A lysine, with a charged tip on a long, greasy stem, stands out at this site on a UTRA domain-containing protein from Leptospira. It sits in a helix near a tryptophan, with loops forming much of the surrounding surface. Facing it is a 72-residue minibinder. Every structure and binding outcome here is a prediction, with no measurements behind it.

Target sequence: MGHLVEGSTFSIHDSHSEYESLVNPGEEFEFHPWLASRIRDRIGMPDSILRLQEISCDEASCPVTETRVEVLRGQTLEPLYLFRFGRRKEQISKLDFQLSFERQKKLS

Starting binder: NPPSREEAYEILEDMLEEVLMQVSSERFRDMAFAVYHEAVRKIKASLPEERRRILAEARRKFEAVVAEARAQ

This is the structural model for those sequences.
């Protein structure tokens, strides 16, 4: 990707800007060669589509970054599980995954 | 015989986890992940015979992060 040349005027950045990445079955997220496959293995859904989003707190006194990964049913994109990480997407450790898996939320 | 790409990633991930248990500050955590991601990029682009060298370099860099954390 070249420079982020925004469709707006002078690259105004909002602290609420979300990163989004979707990976199809058999694909891995750019930042971790293990994360997508581990999610699929642990929940038993090798054919799932995973959607990763990074969300930042908009309050200057509370600069919290959260990464969310939704597990989607491949045919319908129905969200089935939500994994939450209290880390930037690039800094998810295996321990972070273990904790997130223990707390993961089944959606439907 | 050199490790597969997947084996190299696993070794690297184990090194990262060991470092993360030894450092607690955000600064040193950032440094550890920088070492990790540089090594992942190198492994992804590497020939099999390069992987042991890349892993050895990463280990030395991880050790340096821990040493700096202890000096604080």
């Amino acid at each position: 990707m070249g420079h982020l040349v925004e469709g707006s005027t002078f690259s105004i950045h909002d602290s609420h800007s979300e990163y989004e990445s979707l990976v199809n079955p058999g694909e891995e997220f750019e930042f971790h060669p293990w994360l997508a496959s581990r999610i699929r293995d642990r929940i038993g859904m090798p054919d799932s589509i995973l959607r990763l989003q990074e969300i930042s707190c908009d309050e200057a006194s509370c600069p919290v970054t959260e990464t969310r990964v939704e597990v989607l049913r491949g045919q319908t994109l129905e969200p089935l599980y939500l994994f939450r990480f209290g880390r930037r997407k690039e800094q998810i450790s295996k321990l972070d995954f273990q904790l997130s898996f223990e707390r993961q939320k089944k959606l439907s | 015989n050199p490790p597969s790409r997947e084996e190299a990633y696993e070794i690297l991930e184990d090194m990262l986890e060991e470092v993360l248990m030894q450092v607690s500050s955000e600064r040193f955590r950032d440094m550890a992940f920088a070492v990790y991601h540089e090594a992942v990029r190198k492994i992804k682009a590497s020939l099999p015979e390069e992987r042991r060298r890349i892993l050895a370099e990463a280990r030395r860099k991880f050790e340096a992060v821990v040493a700096e954390a202890r000096a604080q």

The starting binder is our first lead. On its first helix, Y9 rests against target P33, E13 lies against target W34 and K94, and E17 also meets K94. On its second helix, F33 covers the target loop stretch Q91, I92 and S93, flanked by polar contacts from binder R29, D30 and H37. All substitutions below are in the binder.

Problem: Is N1→Q/E13→L an upgrade?

Solution: Yes, a large predicted upgrade. Loop position 1 makes no lasting target contact either way. On the first helix, leucine gives up glutamate's salt bridge to target K94 but still nestles against W34 and K94. Binder E10 now pairs with target R38 and K94, and binder D14 with K94. A nonpolar residue with acids around it plausibly suits this patch, though neither substitution is tested alone. Both carry forward in the current lead.

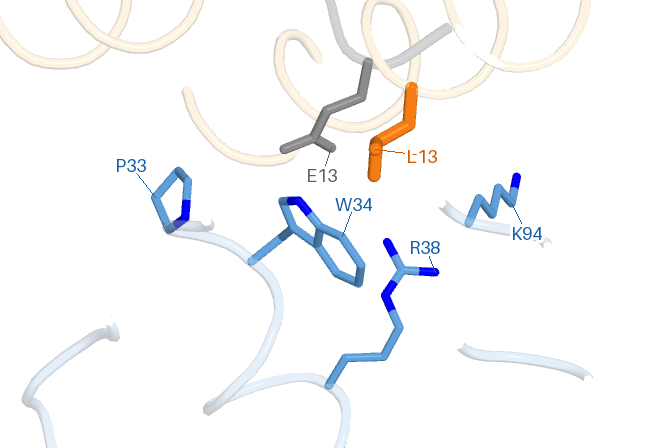
E13→L beside target P33, W34, R38 and K94, with the old side chain gray, the new one orange and target residues blue. Throughout, dashed lines are the polar contacts of just the one model drawn; the text counts only contacts that most of the models share.

Problem: Does the E10→D mutant retain less affinity than the current lead?

Solution: Yes, it is predicted to retain less. Binder E10 forms salt bridges with target R38 and K94, whereas aspartate only grazes R38. The charge is unchanged, so the shorter reach is the likely cause.

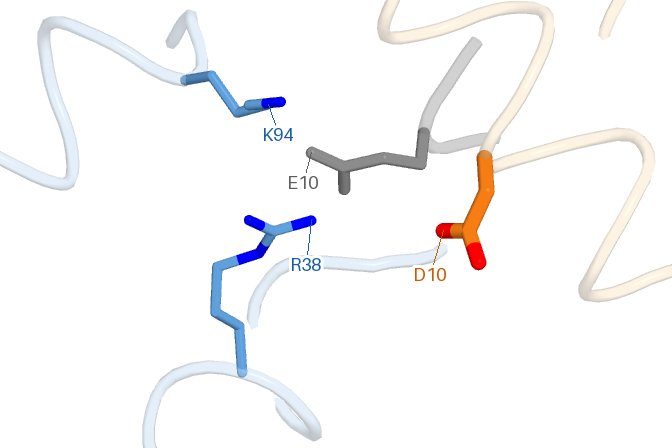
E10→D beside target R38 and K94.

Problem: Could D14→E/H37→Y give the binder a tighter hold?

Solution: No, the modelled hold is far looser. In the current lead, D14 pairs with target K94, while H37 touches target F31 and hydrogen-bonds to the E90 backbone. The mutant cannot be placed reliably on the target, and the blame cannot be assigned to either substitution.

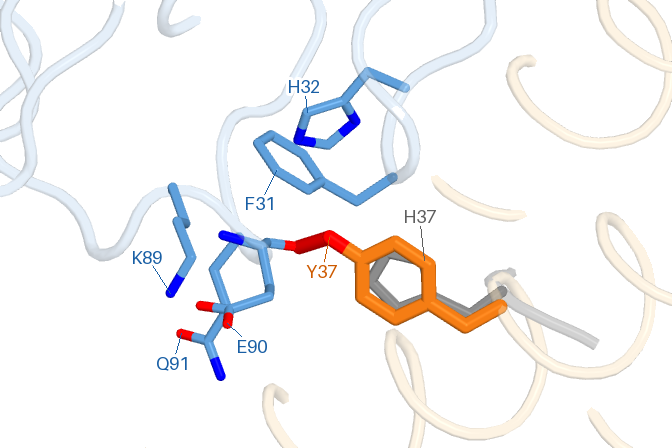
H37→Y among target F31, H32, K89, E90 and Q91.

Problem: What is the effect of E26→Q on binding?

Solution: Neutral, by prediction. Binder E26, on the second helix, has no regular partner on the target. Glutamine picks up a hydrogen bond to target Q91, perhaps worth little more than a bond to water. The current lead keeps E26.

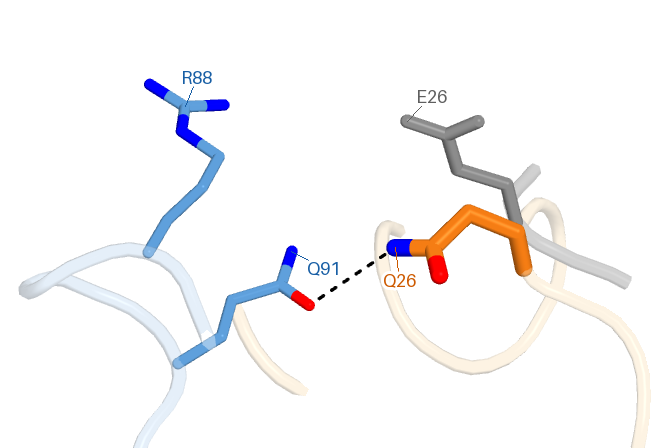
E26→Q near target R88 and Q91.

Problem: If we introduce E17→Y/F33→S, should we expect improvement?

Solution: No, expect a steep decline. The mutant replaces both the glutamate that bonds to target L95's backbone and the ring that covers target Q91, I92 and S93. No convincing binding arrangement emerges, and either loss could be responsible.

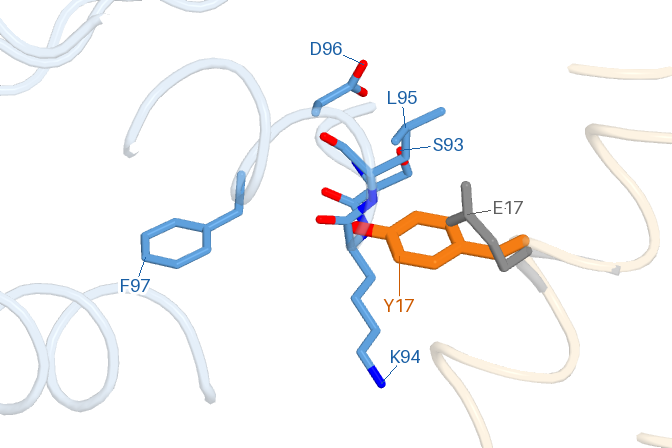
E17→Y, laid onto the earlier design's pose, near target S93, K94, L95, D96 and F97.

Problem: How does the E17→D mutant bind compared with the current lead?

Solution: It is predicted to bind more tightly. Aspartate on the first helix keeps the hydrogen bond to target L95's backbone while giving up glutamate's packing against that residue. A shorter side chain may make the bond with less flexibility to lose. This mutant becomes the current lead, carrying Q1, L13 and D17.

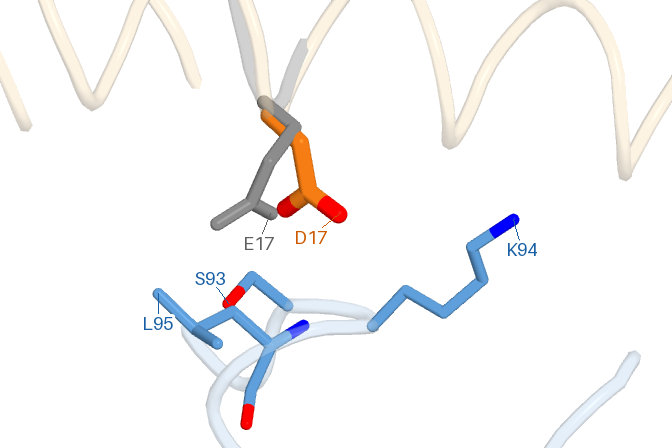
E17→D beside target S93, K94 and L95.

Problem: Is L13→F/F33→R an upgrade?

Solution: No, a severe computed downgrade. The leucine against target W34 and K94 becomes bulkier, and the ring on the target's Q91 to S93 loop becomes a flexible, charged chain. With no dependable model of the complex, the two effects cannot be separated here.

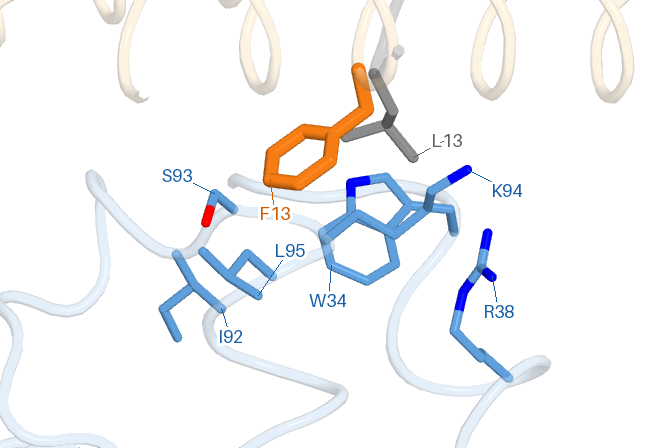
L13→F, laid onto the earlier design's pose, near target W34, R38 and I92 through L95.

Problem: Does the L13→D mutant retain less affinity than the current lead?

Solution: Yes, far less in the prediction. Aspartate gains a salt bridge to target K94 but loses touch with W34. Binder E10 also loses its salt bridges, and binder D17 its bond to target L95. A direct charge pair seems poor compensation for leucine's nonpolar contact.

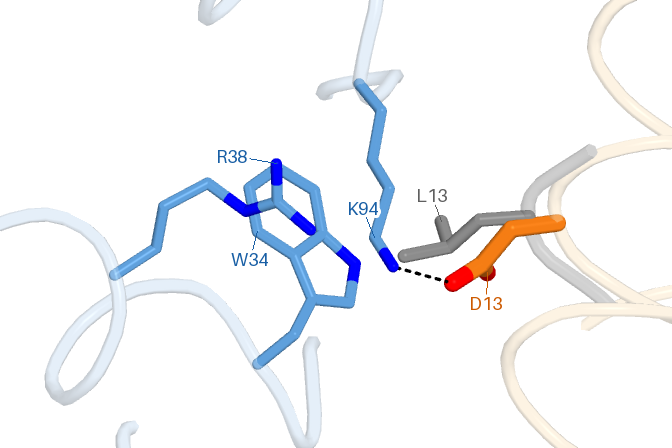
L13→D beside target W34, R38 and K94.

Problem: Could R29→K tighten the binder's hold?

Solution: No, the predicted hold stays similar. Binder R29, on the second helix, leans against target R87 despite their shared positive charge. Lysine makes no persistent contact, so lost packing and relieved repulsion may cancel. R29 stays.

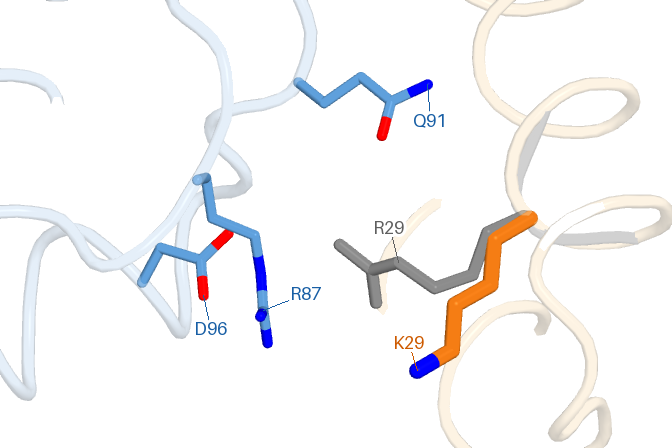
R29→K near target R87, Q91 and D96.

Problem: What does F33→W do to binding?

Solution: Neutral is the prediction. Tryptophan covers target Q91, I92 and S93 just as phenylalanine does, suggesting that either aromatic ring will serve. Elsewhere, contacts come and go: binder Y9 reaches target W34, for example, while binder K44 leaves target P33. The current lead keeps F33.

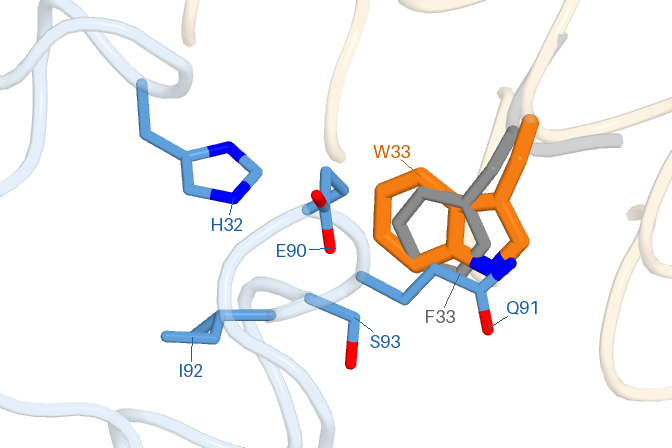
F33→W beside target H32 and E90 through S93.

Problem: Should we expect L13→G to improve the binder?

Solution: No, expect a sharp decline. Without a side chain, position 13 loses target W34 and scarcely reaches K94. Binder D17 and Y36 also let go of target L95 and H32, respectively. Glycine probably leaves a gap and may loosen the helix too.

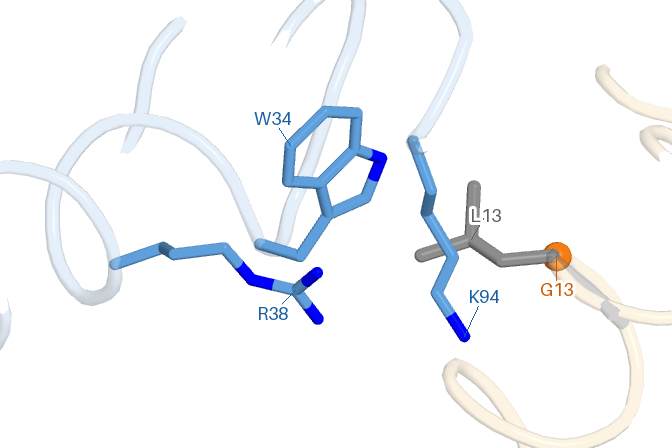
L13→G near target W34, R38 and K94.

Problem: How does binding by the L20→H mutant compare with the current lead?

Solution: It is modelled as much weaker. Binder L20, on the first helix, only brushes target S93, and histidine finds no stable contact. Binder D17 loses target L95, and binder K44 loses target P33. The direct contacts do not explain so large a drop; histidine may disturb the binder's own packing.

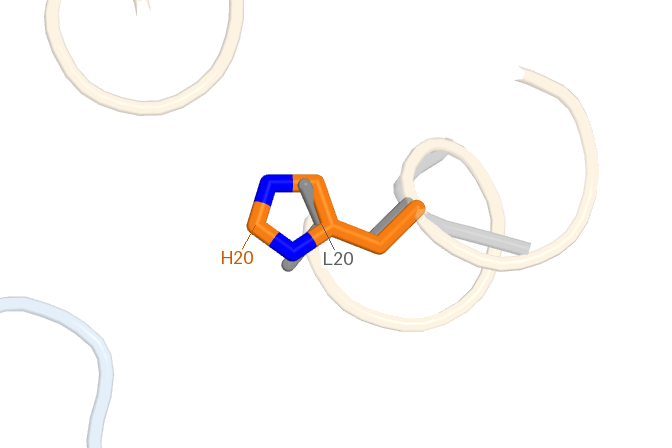
L20→H, with the old binder laid onto the new pose and no target residue close enough to draw.

Problem: Is L13→Q an upgrade?

Solution: No, a large predicted downgrade. Glutamine still lies against target W34 and K94 and even hydrogen-bonds to R38. However, binder D17, D30 and Y36 lose polar links to target L95, R88 and H32, respectively. A polar amide apparently suits this spot less well than leucine.

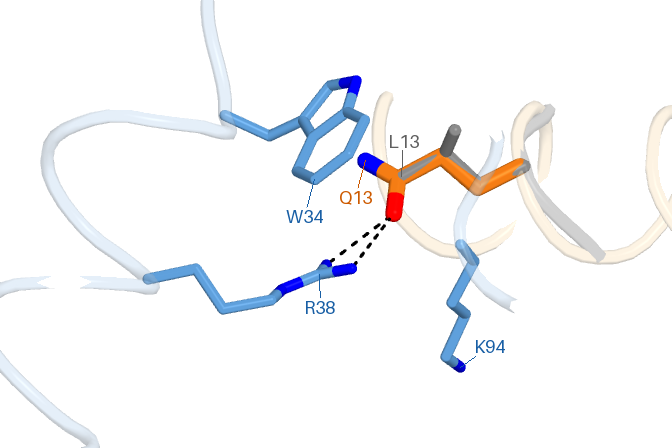
L13→Q beside target W34, R38 and K94.

Problem: Does the F33→N mutant retain less affinity than the current lead?

Solution: Yes, its predicted affinity is far lower. A small amide replaces the ring over target Q91, I92 and S93, and the binder has no well-defined placement. Because this substitution comes alone, it suggests that the loop needs a broad, largely nonpolar face against it.

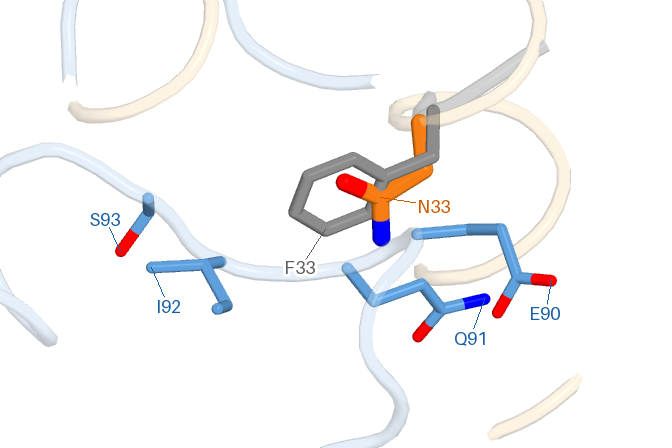
F33→N, laid onto the earlier design's pose, beside target E90 through S93.

Problem: Could D30→N/F33→W give a tighter hold?

Solution: No, the computed hold stays similar. Asparagine drops the salt bridge to target R88 but keeps the hydrogen bond to Q91, and tryptophan again covers the loop. Since F33→W alone is also neutral, that salt bridge looks dispensable. Neither substitution is kept.

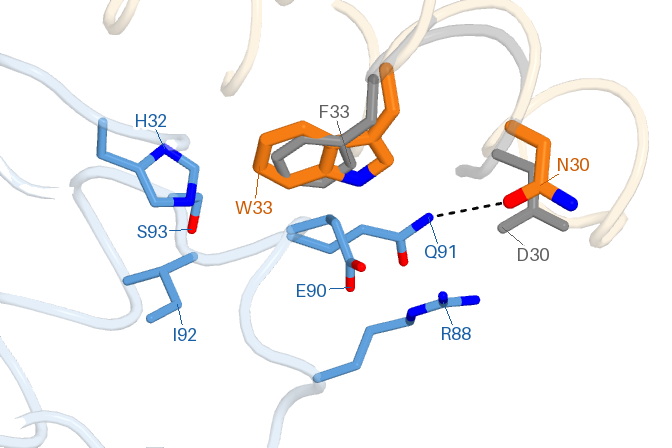
D30→N/F33→W near target H32, R88 and E90 through S93.

Problem: What is the effect of V40→Y?

Solution: Negative, and strongly so in the prediction. Tyrosine on the second helix touches target P33 as valine does, but binder Y36 loses target H32 and binder K44 loses P33. The large ring may crowd its neighbours away from their partners.

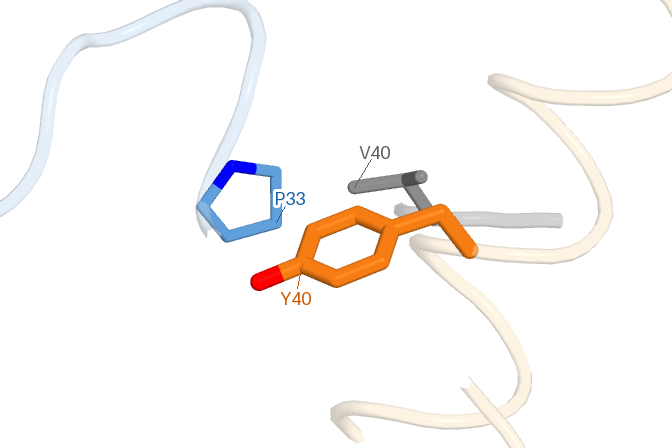
V40→Y beside target P33.

Problem: If we introduce L16→K/F33→R, should the binder improve?

Solution: No, a large decline is expected. Binder L16, on the first helix, lightly touches target S93, which binder F33 also covers. With both made positive, no trustworthy bound structure appears. Losing the ring is a plausible cause, but the lysine may contribute too.

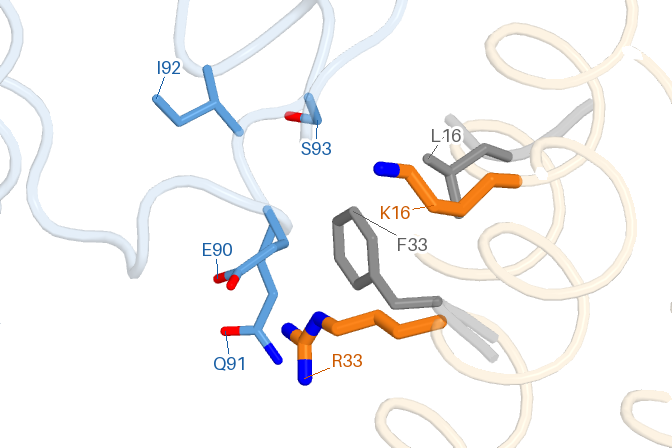
L16→K/F33→R near target E90 through S93.

Problem: How does L13→F on its own compare with the current lead?

Solution: It is predicted to bind far more weakly. Phenylalanine keeps target W34 and K94 and adds H32 and S93. Yet binder E10 loses its salt bridge to K94, and binder D17 and Y36 lose hydrogen bonds to target L95 and H32. The ring seems too bulky to fit without shifting the surrounding contacts.

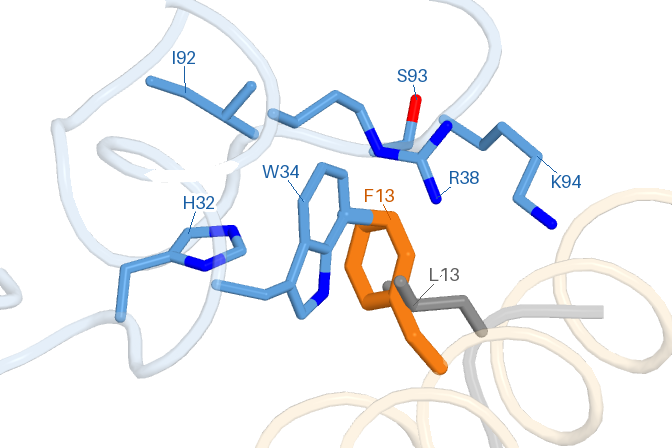
L13→F among target H32, W34, R38, I92, S93 and K94.

Problem: Is V40→L/K44→V an upgrade?

Solution: No, more of a sidegrade by prediction. Both second-helix positions rest on target P33 in the current lead. Leucine preserves that contact, while valine at 44 only skims it. This edge appears to tolerate the pair, but the current lead stands.

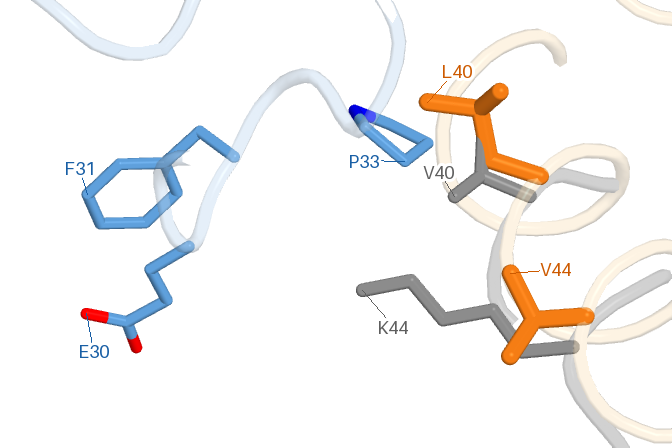
V40→L/K44→V near target E30, F31 and P33.

The best design overall is N1→Q/E13→L/E17→D. It is predicted to bind far better than the starting binder, with a confidently modelled interface.

Final binder: QPPSREEAYEILLDMLDEVLMQVSSERFRDMAFAVYHEAVRKIKASLPEERRRILAEARRKFEAVVAEARAQ

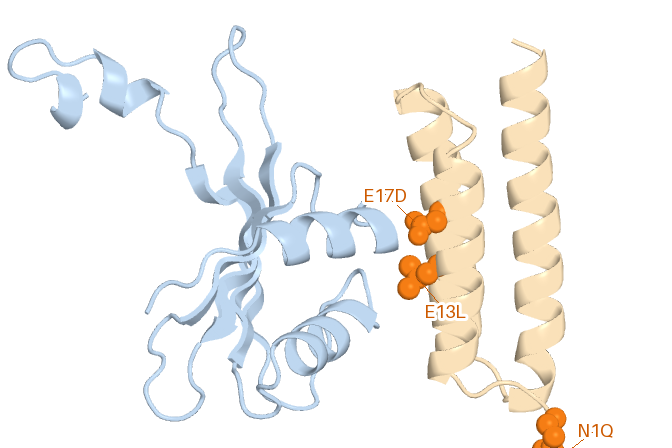
The whole final complex, with the target pale blue, the binder pale orange and the side chains that differ from the start as orange spheres.

The predictions favor a binder with two nonpolar anchors. Position 13 does best with leucine against target W34 and K94, while acids, glutamine, glycine and phenylalanine all fare far worse. Position 33 wants an aromatic face, phenylalanine or tryptophan, over target Q91, I92 and S93.

Around these anchors, the predictions favor acids of suitable length: glutamate at 10 to reach target R38 and K94, and aspartate at 17 for the target L95 backbone. Binder D14 and H37 are safest left in place, although they are tested only together. Position 40 suits a modest aliphatic side chain against target P33, while 26, 29, 30 and 44 allow some freedom. Avoid tyrosine at 40, histidine in place of L20, and any new contact that comes at the expense of the surrounding hydrogen bonds and salt bridges.